A nanobody against a DUF4878 domain-containing protein

The starting design was a 119-residue nanobody, modelled against a mostly helical patch of a DUF4878 domain-containing protein from Bacteroidota.

Target: MKLLTILMSFLVLGFYSCSSPAKSYLPAENGLDAGREFIDACLKGDFAKASFYMIAEEKNKALLLRVEANYREKDKEGRQELRLASINIKEVAEPNDSTVIIFHSTSLDTTTQQTFILKKGNLWQVDFKQTNQ

Starting nanobody: QVQLVESGGGLVQAGGSLRLSCAASGSLSGIIDMGWYRQAPGKQRELVAAIEIDGKTDYADSVKGRFTISRDNAKNTVYLQMNSLKPGDTAVYYCNLELEYDGAFLDYWGQGTQVTVSS

In silico complex, binder last:
């Protein structure tokens, strides 16, 4: 029974790892959802979630780290303003079956911004580097 | 998860004092700050006072000199001593905790406690 007890202990350790509140994000159903989740995650300061909805390229990662650094530099009131900001979707363009472009602003910045979303395989993910043209 | 429980609200005459408490429990690694917000009817929620993990404090101009925020690290509890209360301090007061965990800045809110200052 010692070997079975060891296996049960190993399974408990596995369940302990799985029982930690691991962040589980649903893949986006379409480009608009991916873009909206990414923009919202950046406003909320959830950069792990933002990273999930973003293409994992070095340029994209570097840009997201800059957004995170700017977020960290804010005071408590500045972070709260971002969390309460609303997203205003002005237009959604679909130039082809694998590309979505969201034209949007926020309640904090009425300047129109663009978010580019690409479909790679079955995943819709933001290509953040295209927003810095 | 983090839970915040406020206490100490109530009805008080102008010029009086109240002490609010907020006890934090749950997964408390990575705390950045704790603080108090308030919301009066028809107004936006506003920061009243904050205390950072290193003890640095910040106050709204309208409460400076009257309110004092403090923290008991052993109890994970933040306090708001409110002196010289005015009718304009009437609001629901919310405890807030911010932390950084696993690439996310997270905030948590209590359910709020009513403070009513009668003239």
């Amino acid at each position: 029974m010692k070997l079975l007890t060891i296996l049960m202990s190993f399974l408990v350790l596995g369940f302990y790892s799985c029982s930690s509140p691991a962040k589980s994000y649903l893949p986006a159903e379409n480009g608009l959802d991916a873009g909206r989740e990414f923009i919202d995650a950046c406003l909320k300061g959830d950069f792990a979630k933002a990273s999930f909805y973003m293409i994992a390229e070095e340029k994209n990662k570097a840009l997201l780290l800059r957004v995170e650094a700017n977020y960290r530099e804010k005071d408590k009131e500045g972070r709260q303003e971002l969390r309460l900001a609303s997203i205003n979707i002005k237009e959604v363009a679909e130039p082809n079956d694998s590309t979505v472009i969201i034209f949007h602003s926020t309640s904090l910045d009425t300047t129109t911004q663009q978010t580019f979303i690409l479909k790679k395989g079955n995943l819709w993910q933001v290509d953040f580097k295209q927003t810095n043209q | 998860q983090v839970q915040l429980v406020e206490s100490g609200g109530g009805l008080v005459q102008a010029g009086g004092s109240l002490r609010l408490s907020c006890a934090a429990s749950g997964s408390l690694s990575g705390i950045i700050d704790m603080g108090w917000y308030r919301q009066a009817p028809g107004k936006q929620r506003e920061l009243v006072a904050a205390i950072e993990i290193d003890g640095k404090t910040d106050y709204a101009d309208s409460v400076k000199g009257r309110f004092t925020i403090s923290r008991d690290n052993a109890k994970n509890t933040v306090y708001l001593q409110m002196n010289s209360l005015k009718p304009g301090d009437t609001a629901v007061y919310y405890c807030n905790l911010e932390l950084e965990y696993d690439g996310a800045f997270l905030d948590y809110w209590g359910q709020g406690t009513q403070v009513t200052v009668s003239s």

Numbering runs sequentially along each chain, not by an antibody scheme. The nanobody's acidic D33, E98, E100 and D107 faced the target's basic R72, K76, R79 and R83. Nearby, its CDR3 loop formed backbone hydrogen bonds with target G45, F47 and A48. Every structure and binding effect here was computed, so each is a plausible guess rather than a measurement. Each design was compared with its parent sequence, the best one up to that point.

1. The first design changed I to V at position 32, E to I at 100 and D to Y at 107. I32 had grazed target R79, while E100 and D107 had formed salt bridges with target R72 and R83, respectively. The mutations were expected to reduce affinity sharply. No reliable pose emerged, perhaps because those charge pairs were gone.

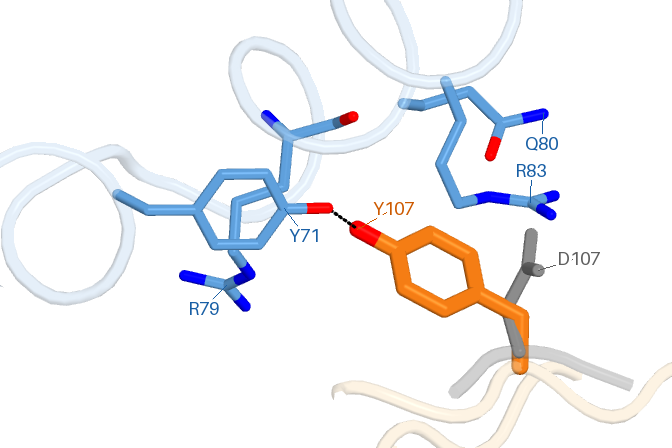
D to Y at position 107 near target Q80 and R83, with the old side chain gray, the new one orange and target residues blue. Here and below, any dashes link polar atoms that lie close in one sampled model; the text follows the consensus of the predictions, so the two can differ.

2. Next came G to I at position 103, whose backbone had hydrogen-bonded to target F47 and A48. This alone was expected to reduce affinity greatly. Isoleucine lay against target F47, A48 and E68 but lost the bond to A48. Its branching close to the backbone may have distorted the pairing.

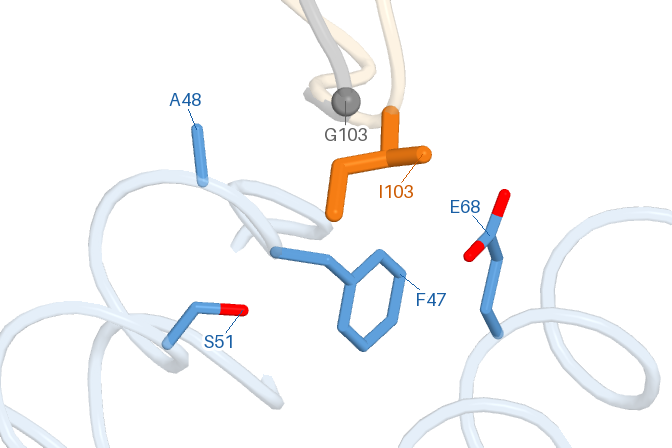
G to I at position 103 near target F47, A48 and E68, with the old binder overlaid on the new pose.

3. In CDR1, D to P at position 33 replaced a salt-bridge partner of target K76 and R79. A large reduction in affinity was expected. The nanobody could not be placed with confidence, possibly reflecting the missing charge or proline's rigid backbone.

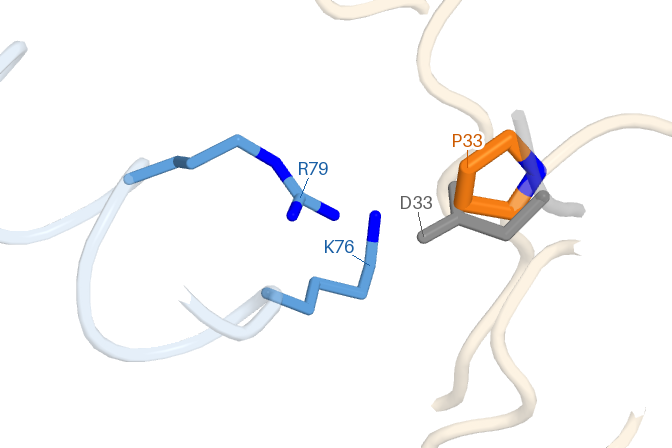
D to P at position 33 near target K76 and R79.

4. This design combined L to M at position 97, which had no stable target contact, with G to S at 103, the backbone partner of target F47 and A48. The pair was expected to enhance affinity and became the parent sequence. Serine kept the hydrogen bonds and added packing against F47, although binder W109 lost contact with target Q80. M97 stayed off the target, but neither mutation was tested alone.

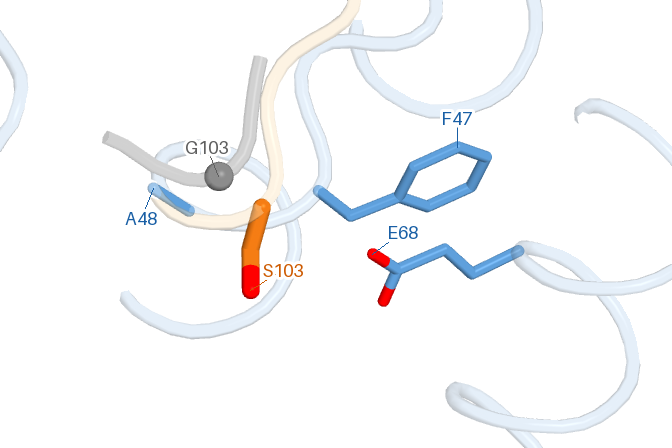
G to S at position 103 near target F47 and A48.

5. F to I at position 105 came with D to N at 107. F105 had nestled among target G45, F47, Y71 and R72, while D107 had engaged target Q80 and R83. Affinity was expected to fall steeply. There was no dependable pose, plausibly because both an aromatic anchor and a charge had been removed.

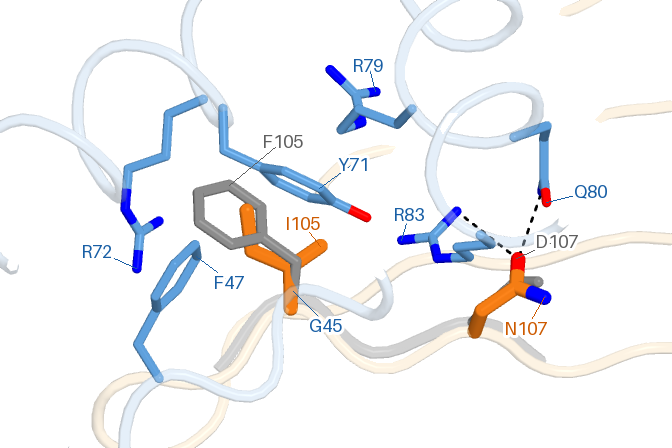
F to I at position 105 and D to N at 107 near target F47, Y71 and R83.

6. The next mutations were D to Y at position 102, which had brushed target A48, and S to I at 103, which had paired with target F47 and A48. They were expected to reduce affinity substantially. The pose was uncertain, though design 2 made isoleucine a likely contributor.

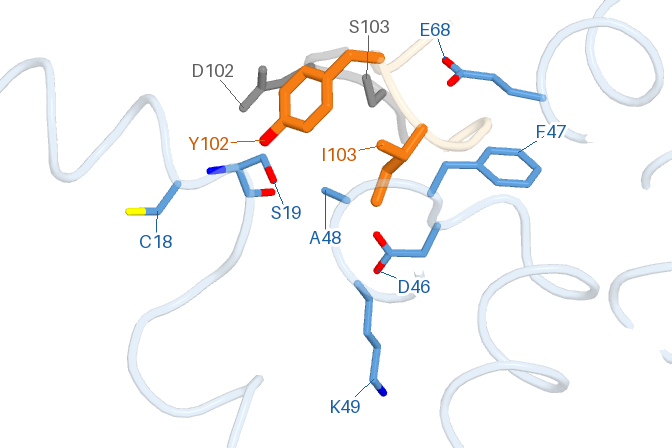
S to I at position 103 and D to Y at 102, overlaid on the earlier pose near target F47 and A48.

7. This design changed I to F at position 32, D to S at 54 and F to V at 105. I32 had skimmed target R79, D54 had no lasting contact, and F105 had rested on target G45, F47, Y71 and R72. Much lower affinity was expected. The nanobody shifted, its F32 met target R72, and its D33 lost the bridge to target K76. Valine made only glancing contacts, suggesting that it was too small to replace the ring.

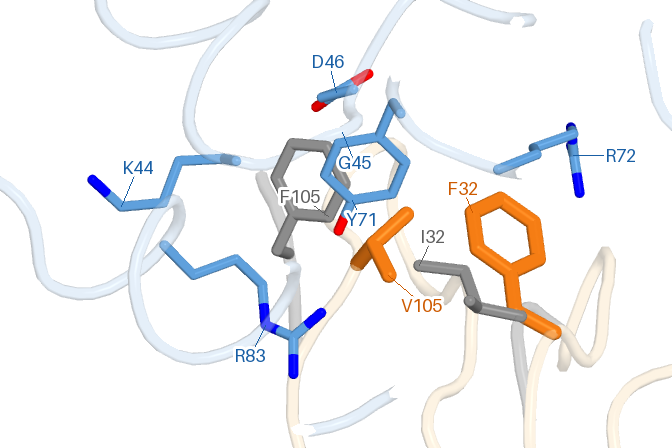
F to V at position 105 and I to F at 32 near target Y71 and R72, with the old binder overlaid on the new pose.

8. E to Y at position 100 replaced a glutamate that had bridged to target R72 while lying near target E68. The mutation was expected to enhance affinity and was carried forward. Tyrosine hydrogen-bonded to E68 and leaned on both residues, probably relieving repulsion between like charges.

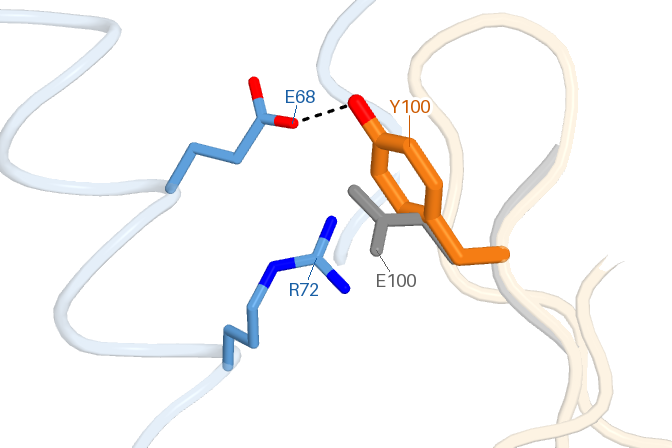
E to Y at position 100 near target E68 and R72, with the old binder overlaid on the new pose.

9. In CDR2, E to Y at position 52 altered a residue with no consistent target contact. Affinity was expected to stay about the same, and the parent sequence was retained. Tyrosine lay against target D75 and K76 and hydrogen-bonded to the K76 backbone. However, binder D58 approached the like-charged D75 and binder L47 left target E77, possibly cancelling the gain.

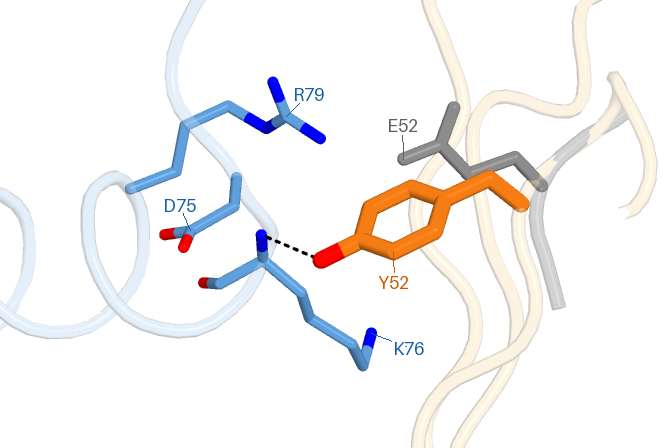
E to Y at position 52 near target D75 and K76.

10. Y to W at position 100 was joined by S to G at 103 and D to Y at 107. Y100 had touched target E68 and R72, S103 target F47 and A48, and D107 target R83. Together the mutations were expected to reduce affinity markedly. The new rings still touched the target and glycine kept the backbone pairing, but the E68 hydrogen bond and R83 salt bridge disappeared. Packing apparently could not compensate.

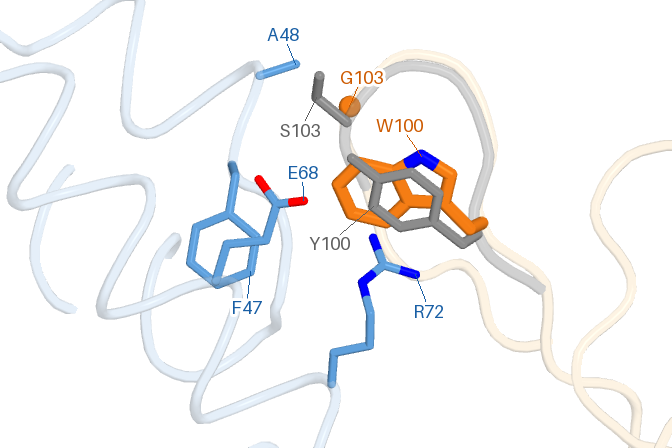
S to G at position 103 and Y to W at 100 near target F47, A48, E68 and R72.

11. S to R at position 27 changed a CDR1 residue with no steady hold on the target. It was expected to reduce affinity. Arginine found no partner either, while binder D107 lost its bridge to target R83, so the effect was presumably indirect.

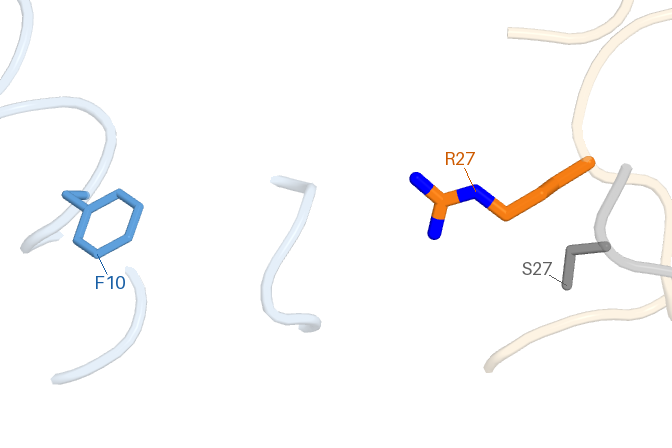
S to R at position 27, shown with target F10.

12. This design changed G to W at position 35, E to K at 98 and Y to E at 100. G35 had grazed target K76, E98 had bridged to target K76, R79 and R83, and Y100 had contacted target E68 and R72. A severe loss of affinity was expected. No convincing pose was found. Lysine among those positive charges was a likely cause, though it was not isolated.

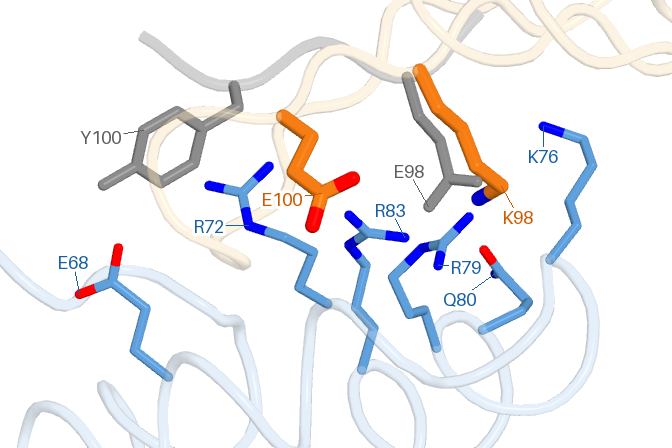
E to K at position 98 and Y to E at 100, overlaid on the earlier pose near target R72, K76, R79 and R83.

13. Y to E at position 100, beside target E68 and R72, was paired with F to Q at 105, which had sat against target G45, F47, Y71 and R72. The pair was expected to reduce affinity strongly. Placement was unreliable, perhaps because polar glutamine was a poor substitute for the aromatic ring.

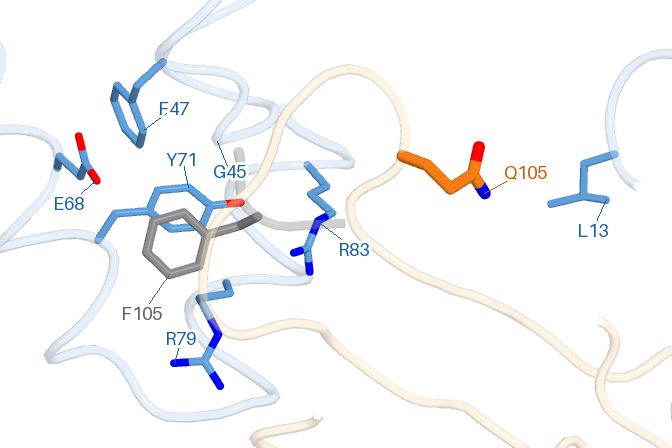
F to Q at position 105, overlaid on the earlier pose near target G45, F47 and Y71.

14. Next were S to Y at position 27, E to D at 98 and S to Y at 103. S27 had no regular partner, E98 had reached the target's basic cluster, and S103 had paired with target F47 and A48. Expected affinity dropped far below that of the parent sequence. With no trustworthy pose, aspartate's shorter reach and crowding at 103 remained only possible explanations.

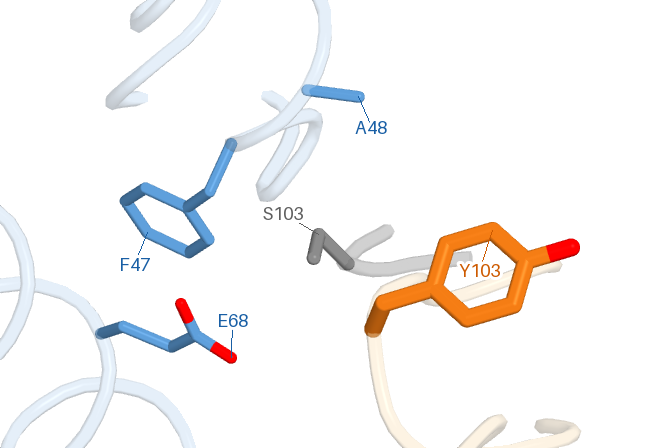
S to Y at position 103, overlaid on the earlier pose near target F47, A48 and E68.

15. E to Y at position 52, which lacked a stable contact, came with Y to E at 100, which had touched target E68 and R72. Little change in affinity was expected, so the parent sequence stayed. Y52 met target D75 and K76, and E100 regained its bridge to R72 while again lying near E68. Given design 8, Y52 may have offset the cost of restoring glutamate.

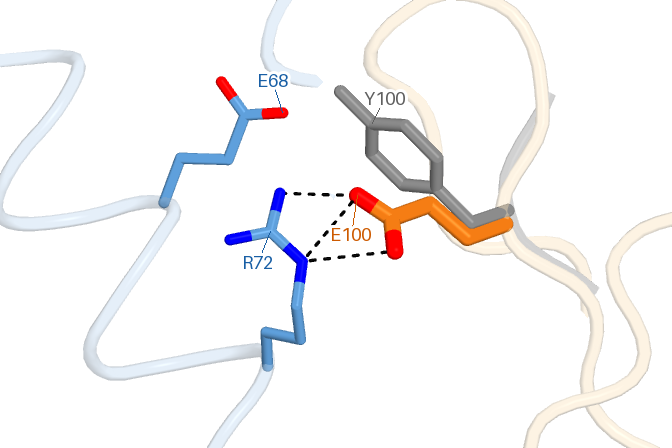
Y to E at position 100 near target E68 and R72.

16. This design changed D to Y at position 33, M to D at 34 and N to Y at 96. D33 had bridged to target K76 and R79, M34 had brushed K76, and N96 had hydrogen-bonded to it. The combination was expected to reduce affinity greatly. Both tyrosines touched K76, but the nanobody moved and that lysine lost its bridges to binder positions 33 and 98. Bulky rings may have disrupted its acidic surroundings.

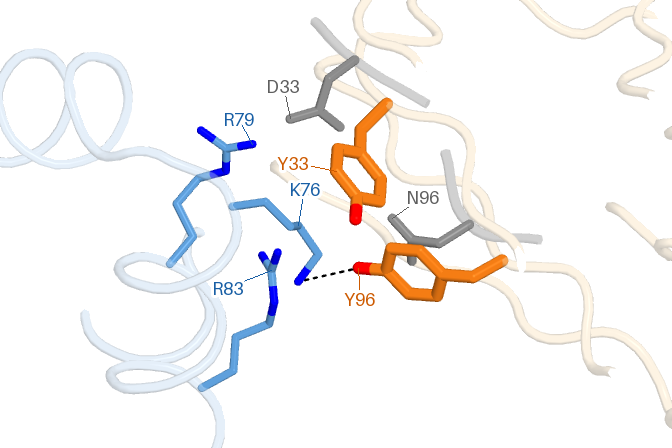
D to Y at position 33 and N to Y at 96 near target K76, R79 and R83.

17. S to E at position 29, which had no persistent contact, accompanied S to K at 103, the partner of target F47 and A48. Affinity was expected to be essentially unchanged, and neither mutation was kept. E29 stayed off the target, and lysine preserved the backbone bonds. Position 103 therefore seemed to tolerate a long side chain if it was flexible and unbranched.

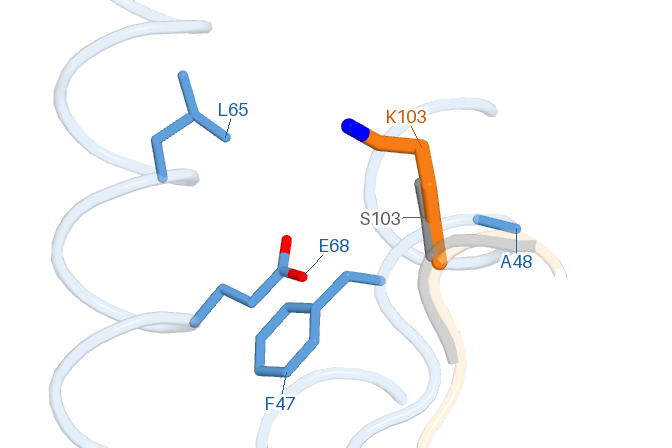
S to K at position 103 near target F47, A48 and E68.

18. E to Y at position 52 and Y to E at 100 were combined with Y to R at 101. Of the old residues, only Y100 had steadily touched the target, at E68 and R72. This design was expected to enhance affinity and became the parent sequence. Y52 engaged target D75 and K76, and E100 bridged to and lay against R72. Comparison with design 15 pointed to R101, yet it made no stable target contact, leaving the mechanism unclear.

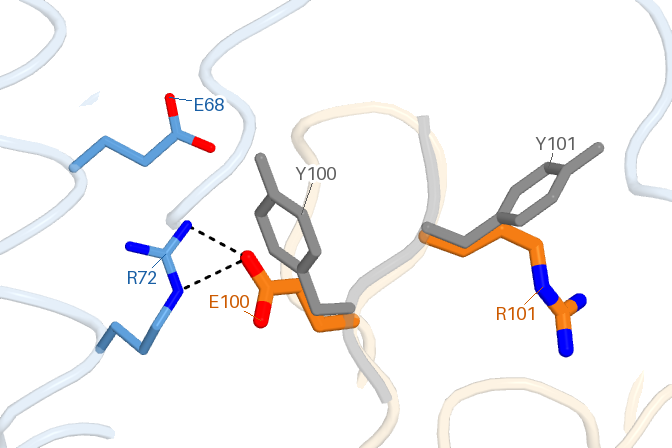
Y to E at position 100 and Y to R at 101 near target E68 and R72.

Design 18 was the best overall, with a confidently modelled interface and far higher predicted affinity than the start. It carried Y52, M97, R101 and S103, with position 100 back at its original glutamate.

Final nanobody: QVQLVESGGGLVQAGGSLRLSCAASGSLSGIIDMGWYRQAPGKQRELVAAIYIDGKTDYADSVKGRFTISRDNAKNTVYLQMNSLKPGDTAVYYCNMELERDSAFLDYWGQGTQVTVSS

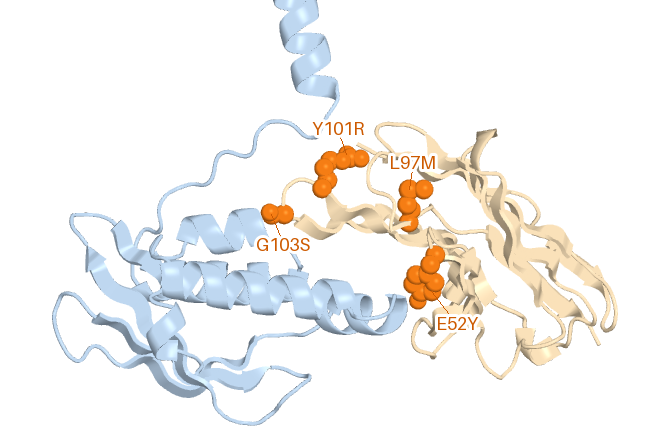
The final complex, with the target pale blue, the binder pale orange and side chains that differ from the start as orange spheres.

The predictions favored a binder that met target K76, R79 and R83 with acidic side chains at positions 33, 98 and 107, with binder N96 hydrogen-bonding to the lysine. They also favored phenylalanine at 105, against target F47 and Y71, and a residue such as serine at 103 that preserved backbone pairing with target F47 and A48. Position 100 depended on context: tyrosine beat glutamate as a single mutation, but glutamate served well alongside binder Y52 and R101.

The clearest things to avoid were isoleucine at 103, proline at 33 and, less severely, arginine at 27. Every design that replaced binder E98, F105 or D107 also had much lower predicted affinity, though each carried other mutations. In these models, extra packing did not make up for losing the central salt bridges or the backbone pairing.